# Mutations in a minibinder against a bacterial DUF59 protein

The target is a bacterial DUF59 domain-containing protein. Its binding site consists mostly of loops, with some helical residues, and mixes acidic, polar and hydrophobic groups. The binder is a helical miniprotein of 73 residues.

Target sequence: MSPNTRDETMDKPLSPTPTADDATPPRASGTEPSLEERVTEALQQIYDPEIPVNIYALGLIYDVEVDGSKVLVRMTLTSPACPVAGSLPGEVEQKVLGVYGVDECDVELVWDPVWNPEMMSDEAKLELGFL

Starting binder sequence: PSAIIIADLERRRAYVEAIGRPGERALAFERRQVERDRRELVRRYRRGELSRADYEALDALLDEQLAILRRRQ

Predicted structure:
């Protein structure tokens, strides 16, 4: 007498969600986040210690290039004298390396173009009083 | 002082002129960024990570930026 429960799943569906698989539903809309999208979401979790906006919304990430499992991030800072110049690129590298599917991450700190507040998202501009 | 910092100051001046009267919160944000930069320059100088000449040049540029922001209030 086997509890035919999982065999009954062959019945039909569909496991309505009875388990952790159902806590992460299949992409019924037909889209899975790409590696680039997952990296971008990870970058949105990184904050400047004194600005209440994540570094992606601040416009500090100029480019994210994905080649297989290798990621290149080009980024800048709000000024050349910014106190996080010595630590933020390393924090970006570690956060990106923590994304499933990433084997290598290079972070390039660049100063061209020079950052300005128009590079912030509209949400960041509103939060900081630029809108 | 690096050409990048000078370019940054000119960009900030142009930005403020283009939008007219930035709101008080935006001006406060810009002042906080300058004050934060100054704190970091002092810290680097005191730890020997920044030469006196470089410190003085950068500090003078930050003073100029504060003067620009004060004129916009």
């Amino acid at each position: 007498m086997s509890p035919n429960t999982r065999d009954e799943t062959m019945d039909k569906p569909l496991s309505p969600t009875p388990t952790a698989d159902d806590a992460t539903p299949p992409r019924a809309s037909g889209t899975e986040p790409s590696l680039e999208e997952r990296v971008t979401e990870a970058l949105q979790q990184i904050y400047d210690p004194e600005i209440p906006v994540n570094i992606y919304a601040l416009g500090l990430i100029y480019d994210v290039e994905v080649d297989g499992s290798k990621v290149l991030v080009r980024m800048t800072l709000t000024s050349p004298a910014c106190p996080v110049a010595g630590s933020l690129p390393g924090e970006v590298e570690q956060k990106v390396l923590g994304v499933y599917g990433v084997d290598e991450c290079d972070v390039e700190l660049v100063w061209d173009p020079v950052w300005n507040p128009e590079m912030m998202s509209d949400e960041a501009k509103l939060e900081l009083g630029f809108l | 002082p690096s050409a990048i910092i000078i370019a940054d100051l000119e960009r900030r001046r142009a930005y403020v002129e283009a939008i007219g009267r930035p709101g008080e919160r935006a001006l406060a944000f810009e002042r906080r960024q300058v004050e934060r930069d100054r704190r970091e320059l002092v810290r680097r100088y005191r730890r020997g990570e920044l030469s006196r000449a470089d410190y003085e040049a950068l500090d003078a540029l930050l003073d100029e930026q504060l003067a620009i922001l004060r004129r916009r209030q």

Binder helix 1 lies along target P80, W111 and V114 to E118. Helix 2 spans the target's acidic D48 and E50, its loop from T78 to P83, and its stretch from E127 to F130. All structures and binding effects here are computed, not measured. Each mutant is compared with the parent sequence, meaning the best design so far.

## 1. D8A+R11D

Q: What does D8A+R11D, in helix 1, do to the starting binder?

A: It is predicted to boost binding. Binder A8 keeps the contact D8 makes with target V114 and adds P80, a nonpolar setting that plausibly suits alanine better than aspartate. Binder D11 still touches target V114 but lacks R11's packing and backbone hydrogen bond with target W115, which binder R12 and F29 now touch. Neither mutation can be credited alone, and both are carried forward.

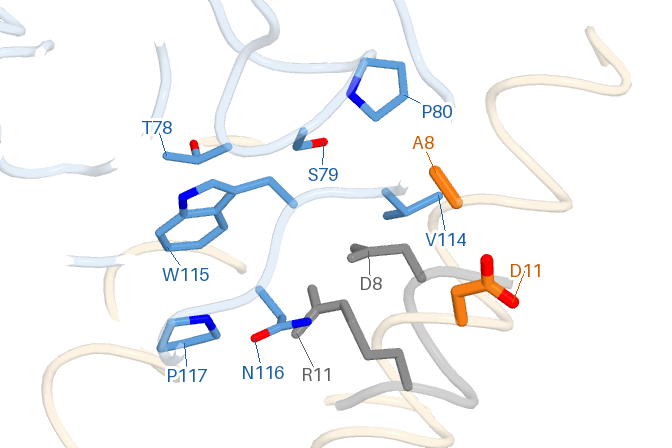
D8A+R11D, with old side chains in gray, new ones in orange and target residues, including P80, V114 and W115, in blue. In every panel, a dashed line is a polar contact in that particular model; the text goes by what most predictions agree on, which may be fewer bonds.

## 2. L61M

Q: How does L61M, in helix 3, compare with the parent sequence?

A: It outperforms in silico. Neither leucine nor methionine here has a lasting contact with the target, and binder R12 loses its hydrogen bond to the target T78 backbone and its contact with W115. The contacts do not explain the gain. L61M joins the parent sequence.

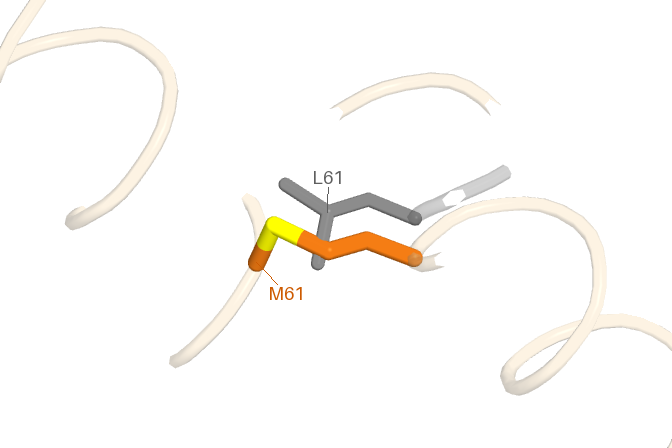
L61M, with no target residue near enough to be drawn.

## 3. D11K+F29M

Q: What follows from D11K+F29M, which alters helices 1 and 2?

A: Predicted affinity falls sharply, and the mutant is set aside. In the parent sequence, D11 touches target V114, while F29 nestles among target I51, W115, L128 and F130. The mutant cannot be placed reliably on the target. Losing an aromatic ring from that hydrophobic cluster is a likely cause, though the lysine may contribute.

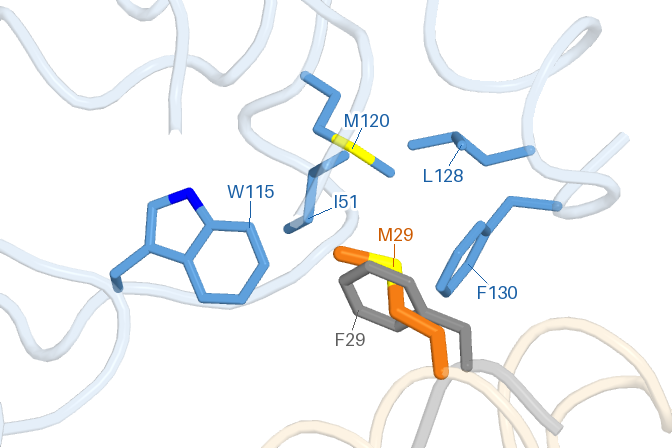
F29M among target I51, W115, M120, L128 and F130.

## 4. V16L

Q: What is the effect of V16L, which adds one carbon in helix 1?

A: It is expected to enhance affinity. Neither side chain consistently reaches the target, so the contacts offer no explanation. Leucine generally favors helices more than valine does and might steady the binder's fold. V16L is carried forward.

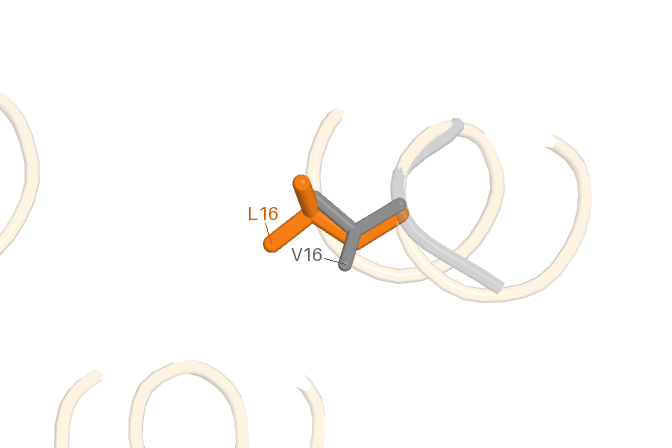
V16L, with no target residue within drawing range.

## 5. Q33Y+R36Y

Q: How does helix 2 take to the tyrosines of Q33Y+R36Y?

A: The pair is predicted to be very harmful and is not kept. In the parent sequence, Q33 and R36 hydrogen-bond to target T78, and R36 also forms a salt bridge with target D48 and rests against E50 and P83. No dependable complex emerges for the mutant. Bulky, neutral rings probably fit this polar network poorly.

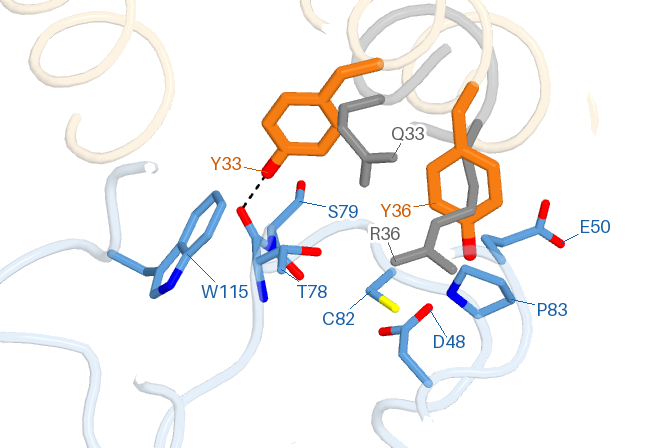
Q33Y+R36Y near target D48, E50, T78 and P83.

## 6. R36E+D37L

Q: What happens with R36E+D37L, at neighboring positions in helix 2?

A: The mutant underperforms badly in silico and is dropped. Binder E36 gives up the salt bridge to target D48 and puts a negative charge near E50, probably causing repulsion. Binder L37 still touches target A81 but cannot make D37's hydrogen bond to target S79. Other losses include the salt bridge from binder R39 to target E50. Either mutation could be responsible.

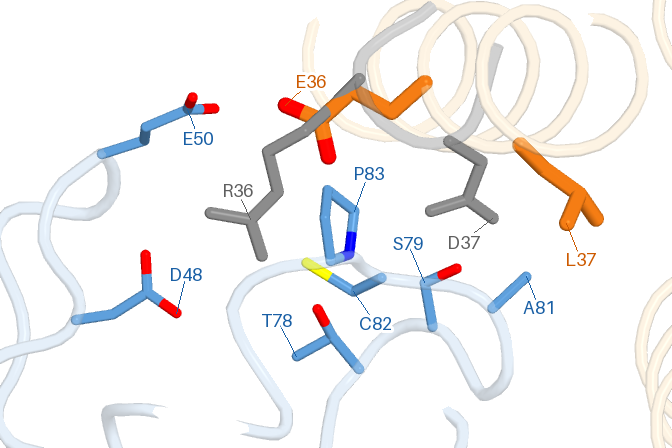
R36E+D37L beside target D48, E50, S79 and A81.

## 7. A26S

Q: What comes of adding a hydroxyl to helix 2 with A26S?

A: It is predicted to diminish binding greatly, so alanine stays. Both residues touch target F130, while binder L41 loses its contact with target A81 in the mutant. A polar hydroxyl may be costly to bury against an aromatic ring, although the contact changes are modest for so large an effect.

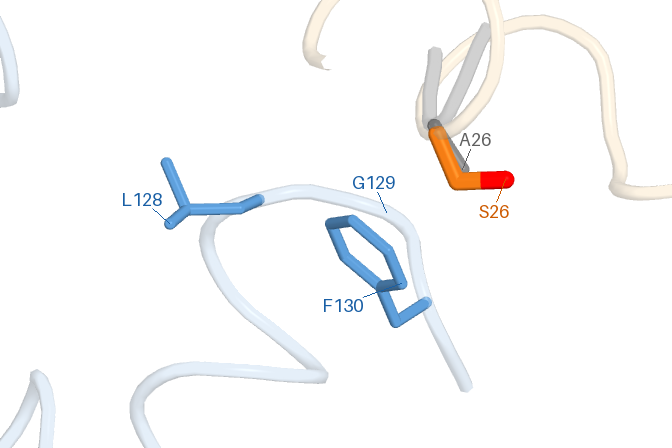
A26S next to target L128, G129 and F130.

## 8. R36K

Q: How does R36K, which keeps the positive charge in helix 2, fare?

A: Predicted affinity falls steeply, and the parent sequence stands. Binder K36 touches target E50 and S79 but lacks arginine's salt bridge to D48, hydrogen bond to T78 and contact with P83. Binder I4 and I5 also lose target P80, and binder F29 loses target L128. Charge alone seems insufficient without arginine's reach and broad hydrogen-bonding head.

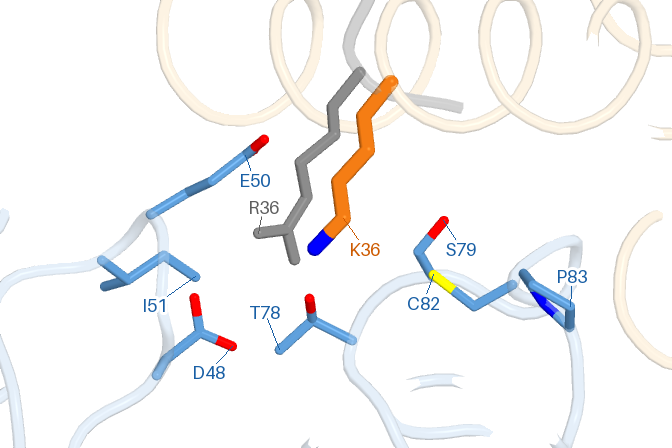
R36K with target D48, E50, T78 and S79.

## 9. R36Q

Q: What about R36Q, a neutral amide at the same position?

A: It is expected to reduce affinity and is not kept. Binder Q36 retains only the contact with target P83. Binder R39 loses its salt bridge to target E50, and binder L41 parts from target A81. The penalty is smaller than with lysine, again suggesting that arginine's particular interactions count for more than charge alone.

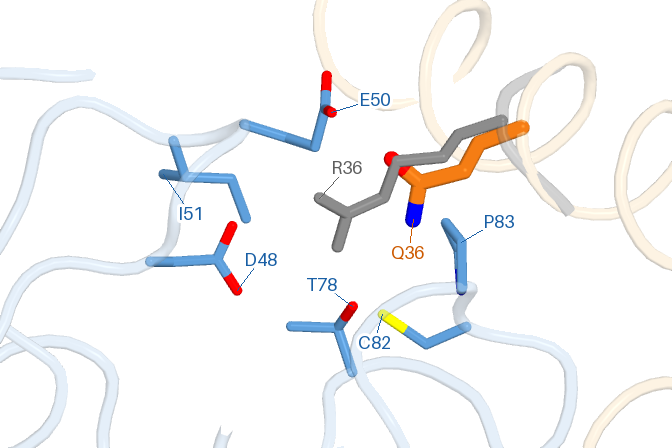
R36Q near target D48, E50, T78 and P83.

## 10. E40R

Q: What does the charge reversal E40R do in helix 2?

A: It is predicted to be highly harmful, so glutamate remains. Binder E40 lies against target A81 and P83, whereas the mutant's placement is uncertain. E40 has no salt bridge to the target to lose, so the contacts leave the cause open. Repulsion from the binder's nearby R36, R39 and R44 is one possibility.

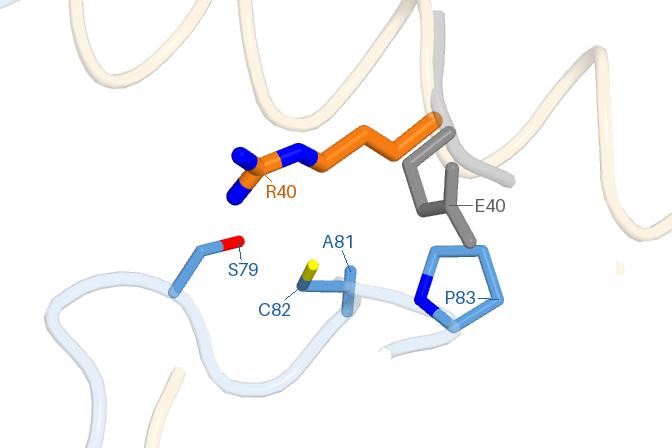
E40R beside target S79, A81, C82 and P83.

## 11. F29I+R36D

Q: Where does F29I+R36D, in helix 2, stand against the parent sequence?

A: It underperforms by a wide margin in silico and is discarded. No trustworthy bound arrangement is found. Isoleucine removes the ring that sits among target I51, W115, L128 and F130, and aspartate replaces the partner of target D48 with a like charge. Both are plausible liabilities, but their shares cannot be separated.

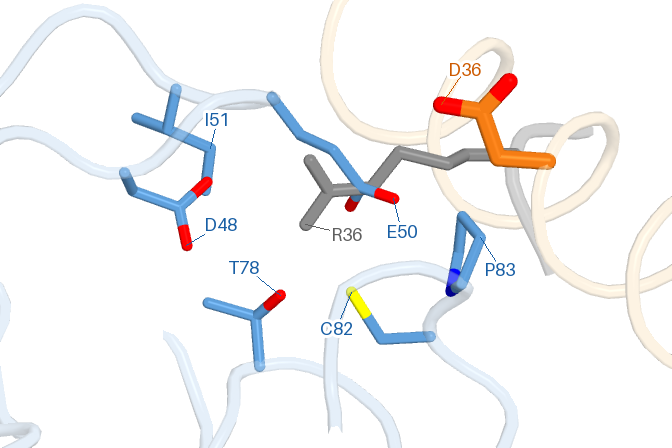
R36D near target D48, E50, I51 and T78.

## 12. D11E+Y15F

Q: What results from D11E+Y15F in helix 1?

A: Predicted affinity is about unchanged, and the parent sequence is retained. Binder E11 touches target V114 as D11 does. Binder F15 keeps tyrosine's contacts with target N116 and P117 and adds E118, suggesting that the hydroxyl is dispensable. Changes elsewhere may offset one another: binder R36, for example, gains a salt bridge to target E50 but loses P83.

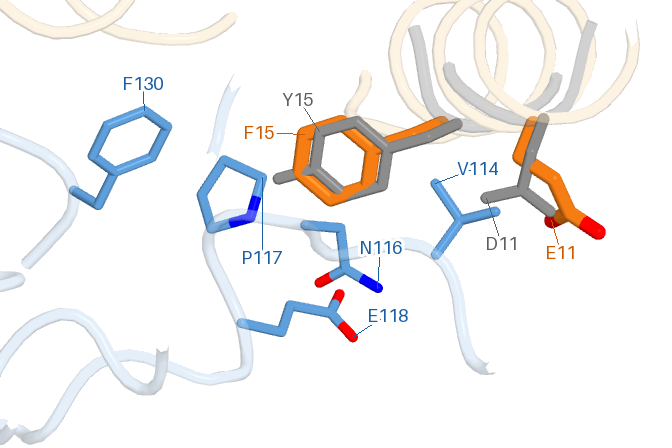
D11E+Y15F along target V114, N116, P117 and E118.

## 13. A26T+E30W

Q: How does A26T+E30W, which enlarges side chains in helix 2, turn out?

A: It is expected to reduce affinity severely and is left behind. Binder T26 only grazes target F130, against which A26 sits closely. Binder W30 meets target W115, N116 and P117, whereas E30 only brushes target P117 and F130. Binder D11 loses target V114, and binder R25 loses its hydrogen bond to the target E127 backbone. The added bulk may displace the binder despite the new contacts.

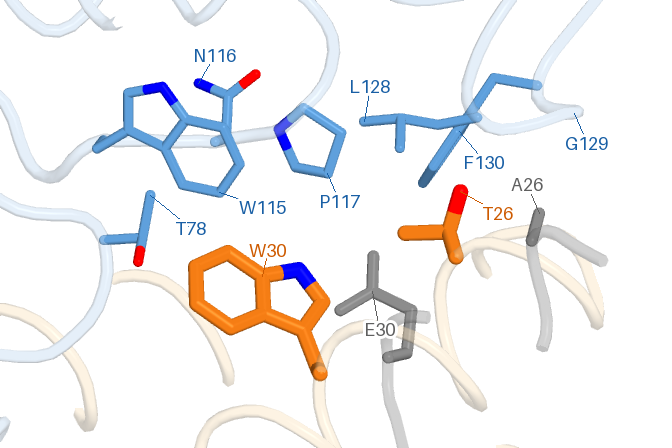
A26T+E30W with target W115, N116, P117 and F130.

## 14. D11I

Q: What does a hydrophobic side chain, D11I, do in helix 1?

A: It is predicted to be harmless but brings no clear gain, so D11 stays. Isoleucine touches target V114 just as aspartate does. A negative charge thus appears unnecessary at this position.

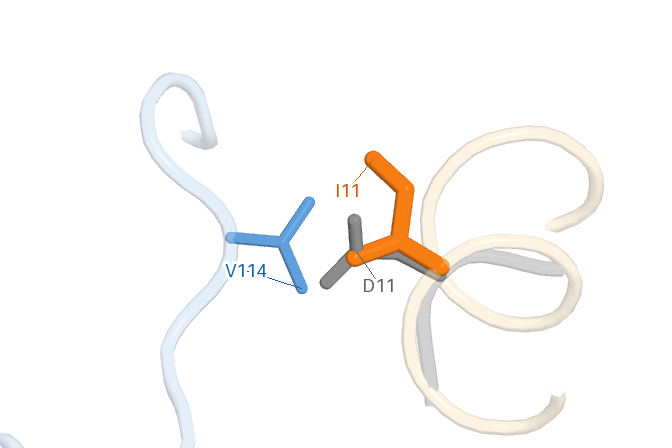
D11I beside target V114.

## 15. R25Y+E30D

Q: What is the outcome of R25Y+E30D in helix 2?

A: The pair is predicted to diminish binding strongly and is not adopted. In the parent sequence, R25 hydrogen-bonds to the target E127 backbone and lies against G129, while binder E30 makes only glancing contact. The mutant has no well-defined position on the target. Losing arginine is the likelier cause, though this pair does not isolate it.

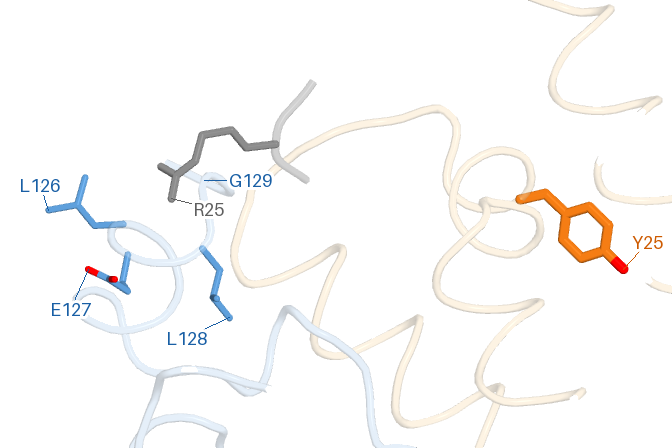
R25Y, overlaid on the parent sequence's pose, near target L126, E127, L128 and G129.

## 16. R36F+E40W

Q: How do the aromatic residues of R36F+E40W perform in helix 2?

A: Predicted affinity falls heavily, and neither is kept. Binder F36 touches target E50, S79 and C82 but cannot reproduce arginine's bonds to D48 and T78. Binder W40 keeps target A81 and P83 and adds C82, while binder F29 loses target L128. Aromatic packing seems a poor substitute for the polar interactions here.

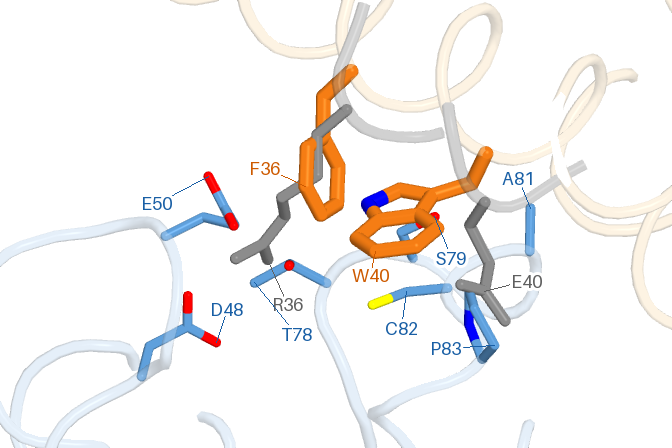
R36F+E40W against target E50, S79, A81, C82 and P83.

## 17. R25D

Q: What does R25D do on its own in helix 2?

A: It underperforms drastically in silico, so arginine is retained. The mutant yields no reliable complex. Aspartate is short and cannot donate R25's hydrogen bond to the target E127 backbone. It may also be repelled by that glutamate's side chain.

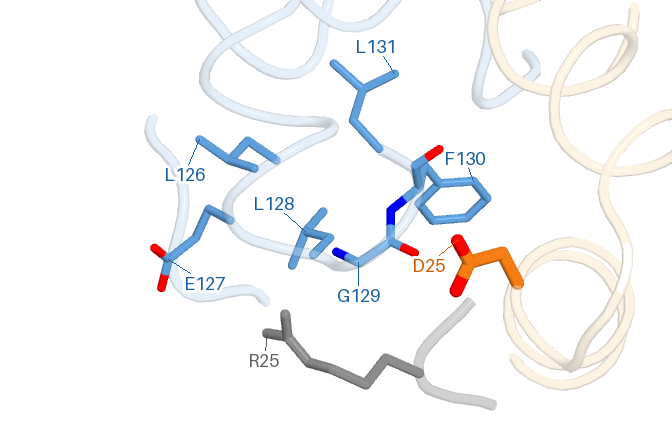
R25D, overlaid on the parent sequence's pose, near target E127, L128, G129 and F130.

## The best design and what the target wants

The best design is mutant 4, which carries D8A+R11D+V16L+L61M and far outperforms the starting binder in silico.

Final binder sequence: PSAIIIAALEDRRAYLEAIGRPGERALAFERRQVERDRRELVRRYRRGELSRADYEALDAMLDEQLAILRRRQ

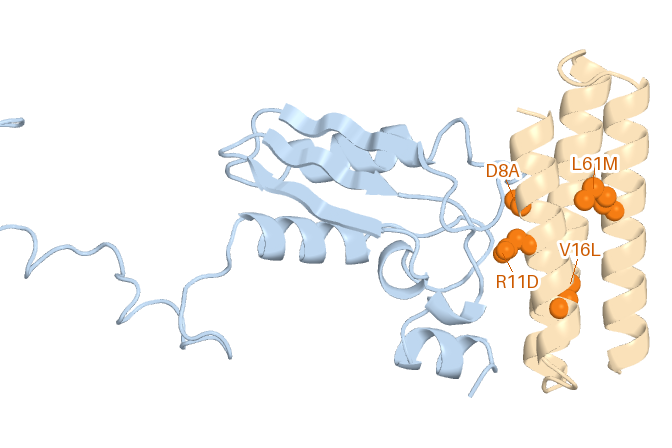
The final complex, with the target in pale blue, the binder in pale orange and the side chains of D8A+R11D+V16L+L61M as orange spheres.

The predictions favor an interface carried largely by binder helix 2. Position 36 calls for arginine, which bonds to target D48 and T78, and neither lysine nor glutamine replaces it. Position 25 favors arginine beside the target E127 backbone, and position 26 a small, nonpolar alanine against target F130. Glutamate is preferred to arginine at position 40. The models also support keeping binder F29 in the target's hydrophobic cluster, and binder Q33 and D37 hydrogen-bonded to target T78 and S79, although these positions are changed only alongside others.

Helix 1 appears more tolerant. Binder A8 seems to suit target P80 and V114, position 11 accepts acidic or hydrophobic residues, and position 15 appears to take tyrosine or phenylalanine. Binder L16 and M61 are predicted to help without steadily touching the target.

The predictions argue against reversing the charges at binder positions 25, 36 and 40, adding polarity at position 26, or trading helix 2's polar side chains for bulky aromatic ones, even when those make new contacts.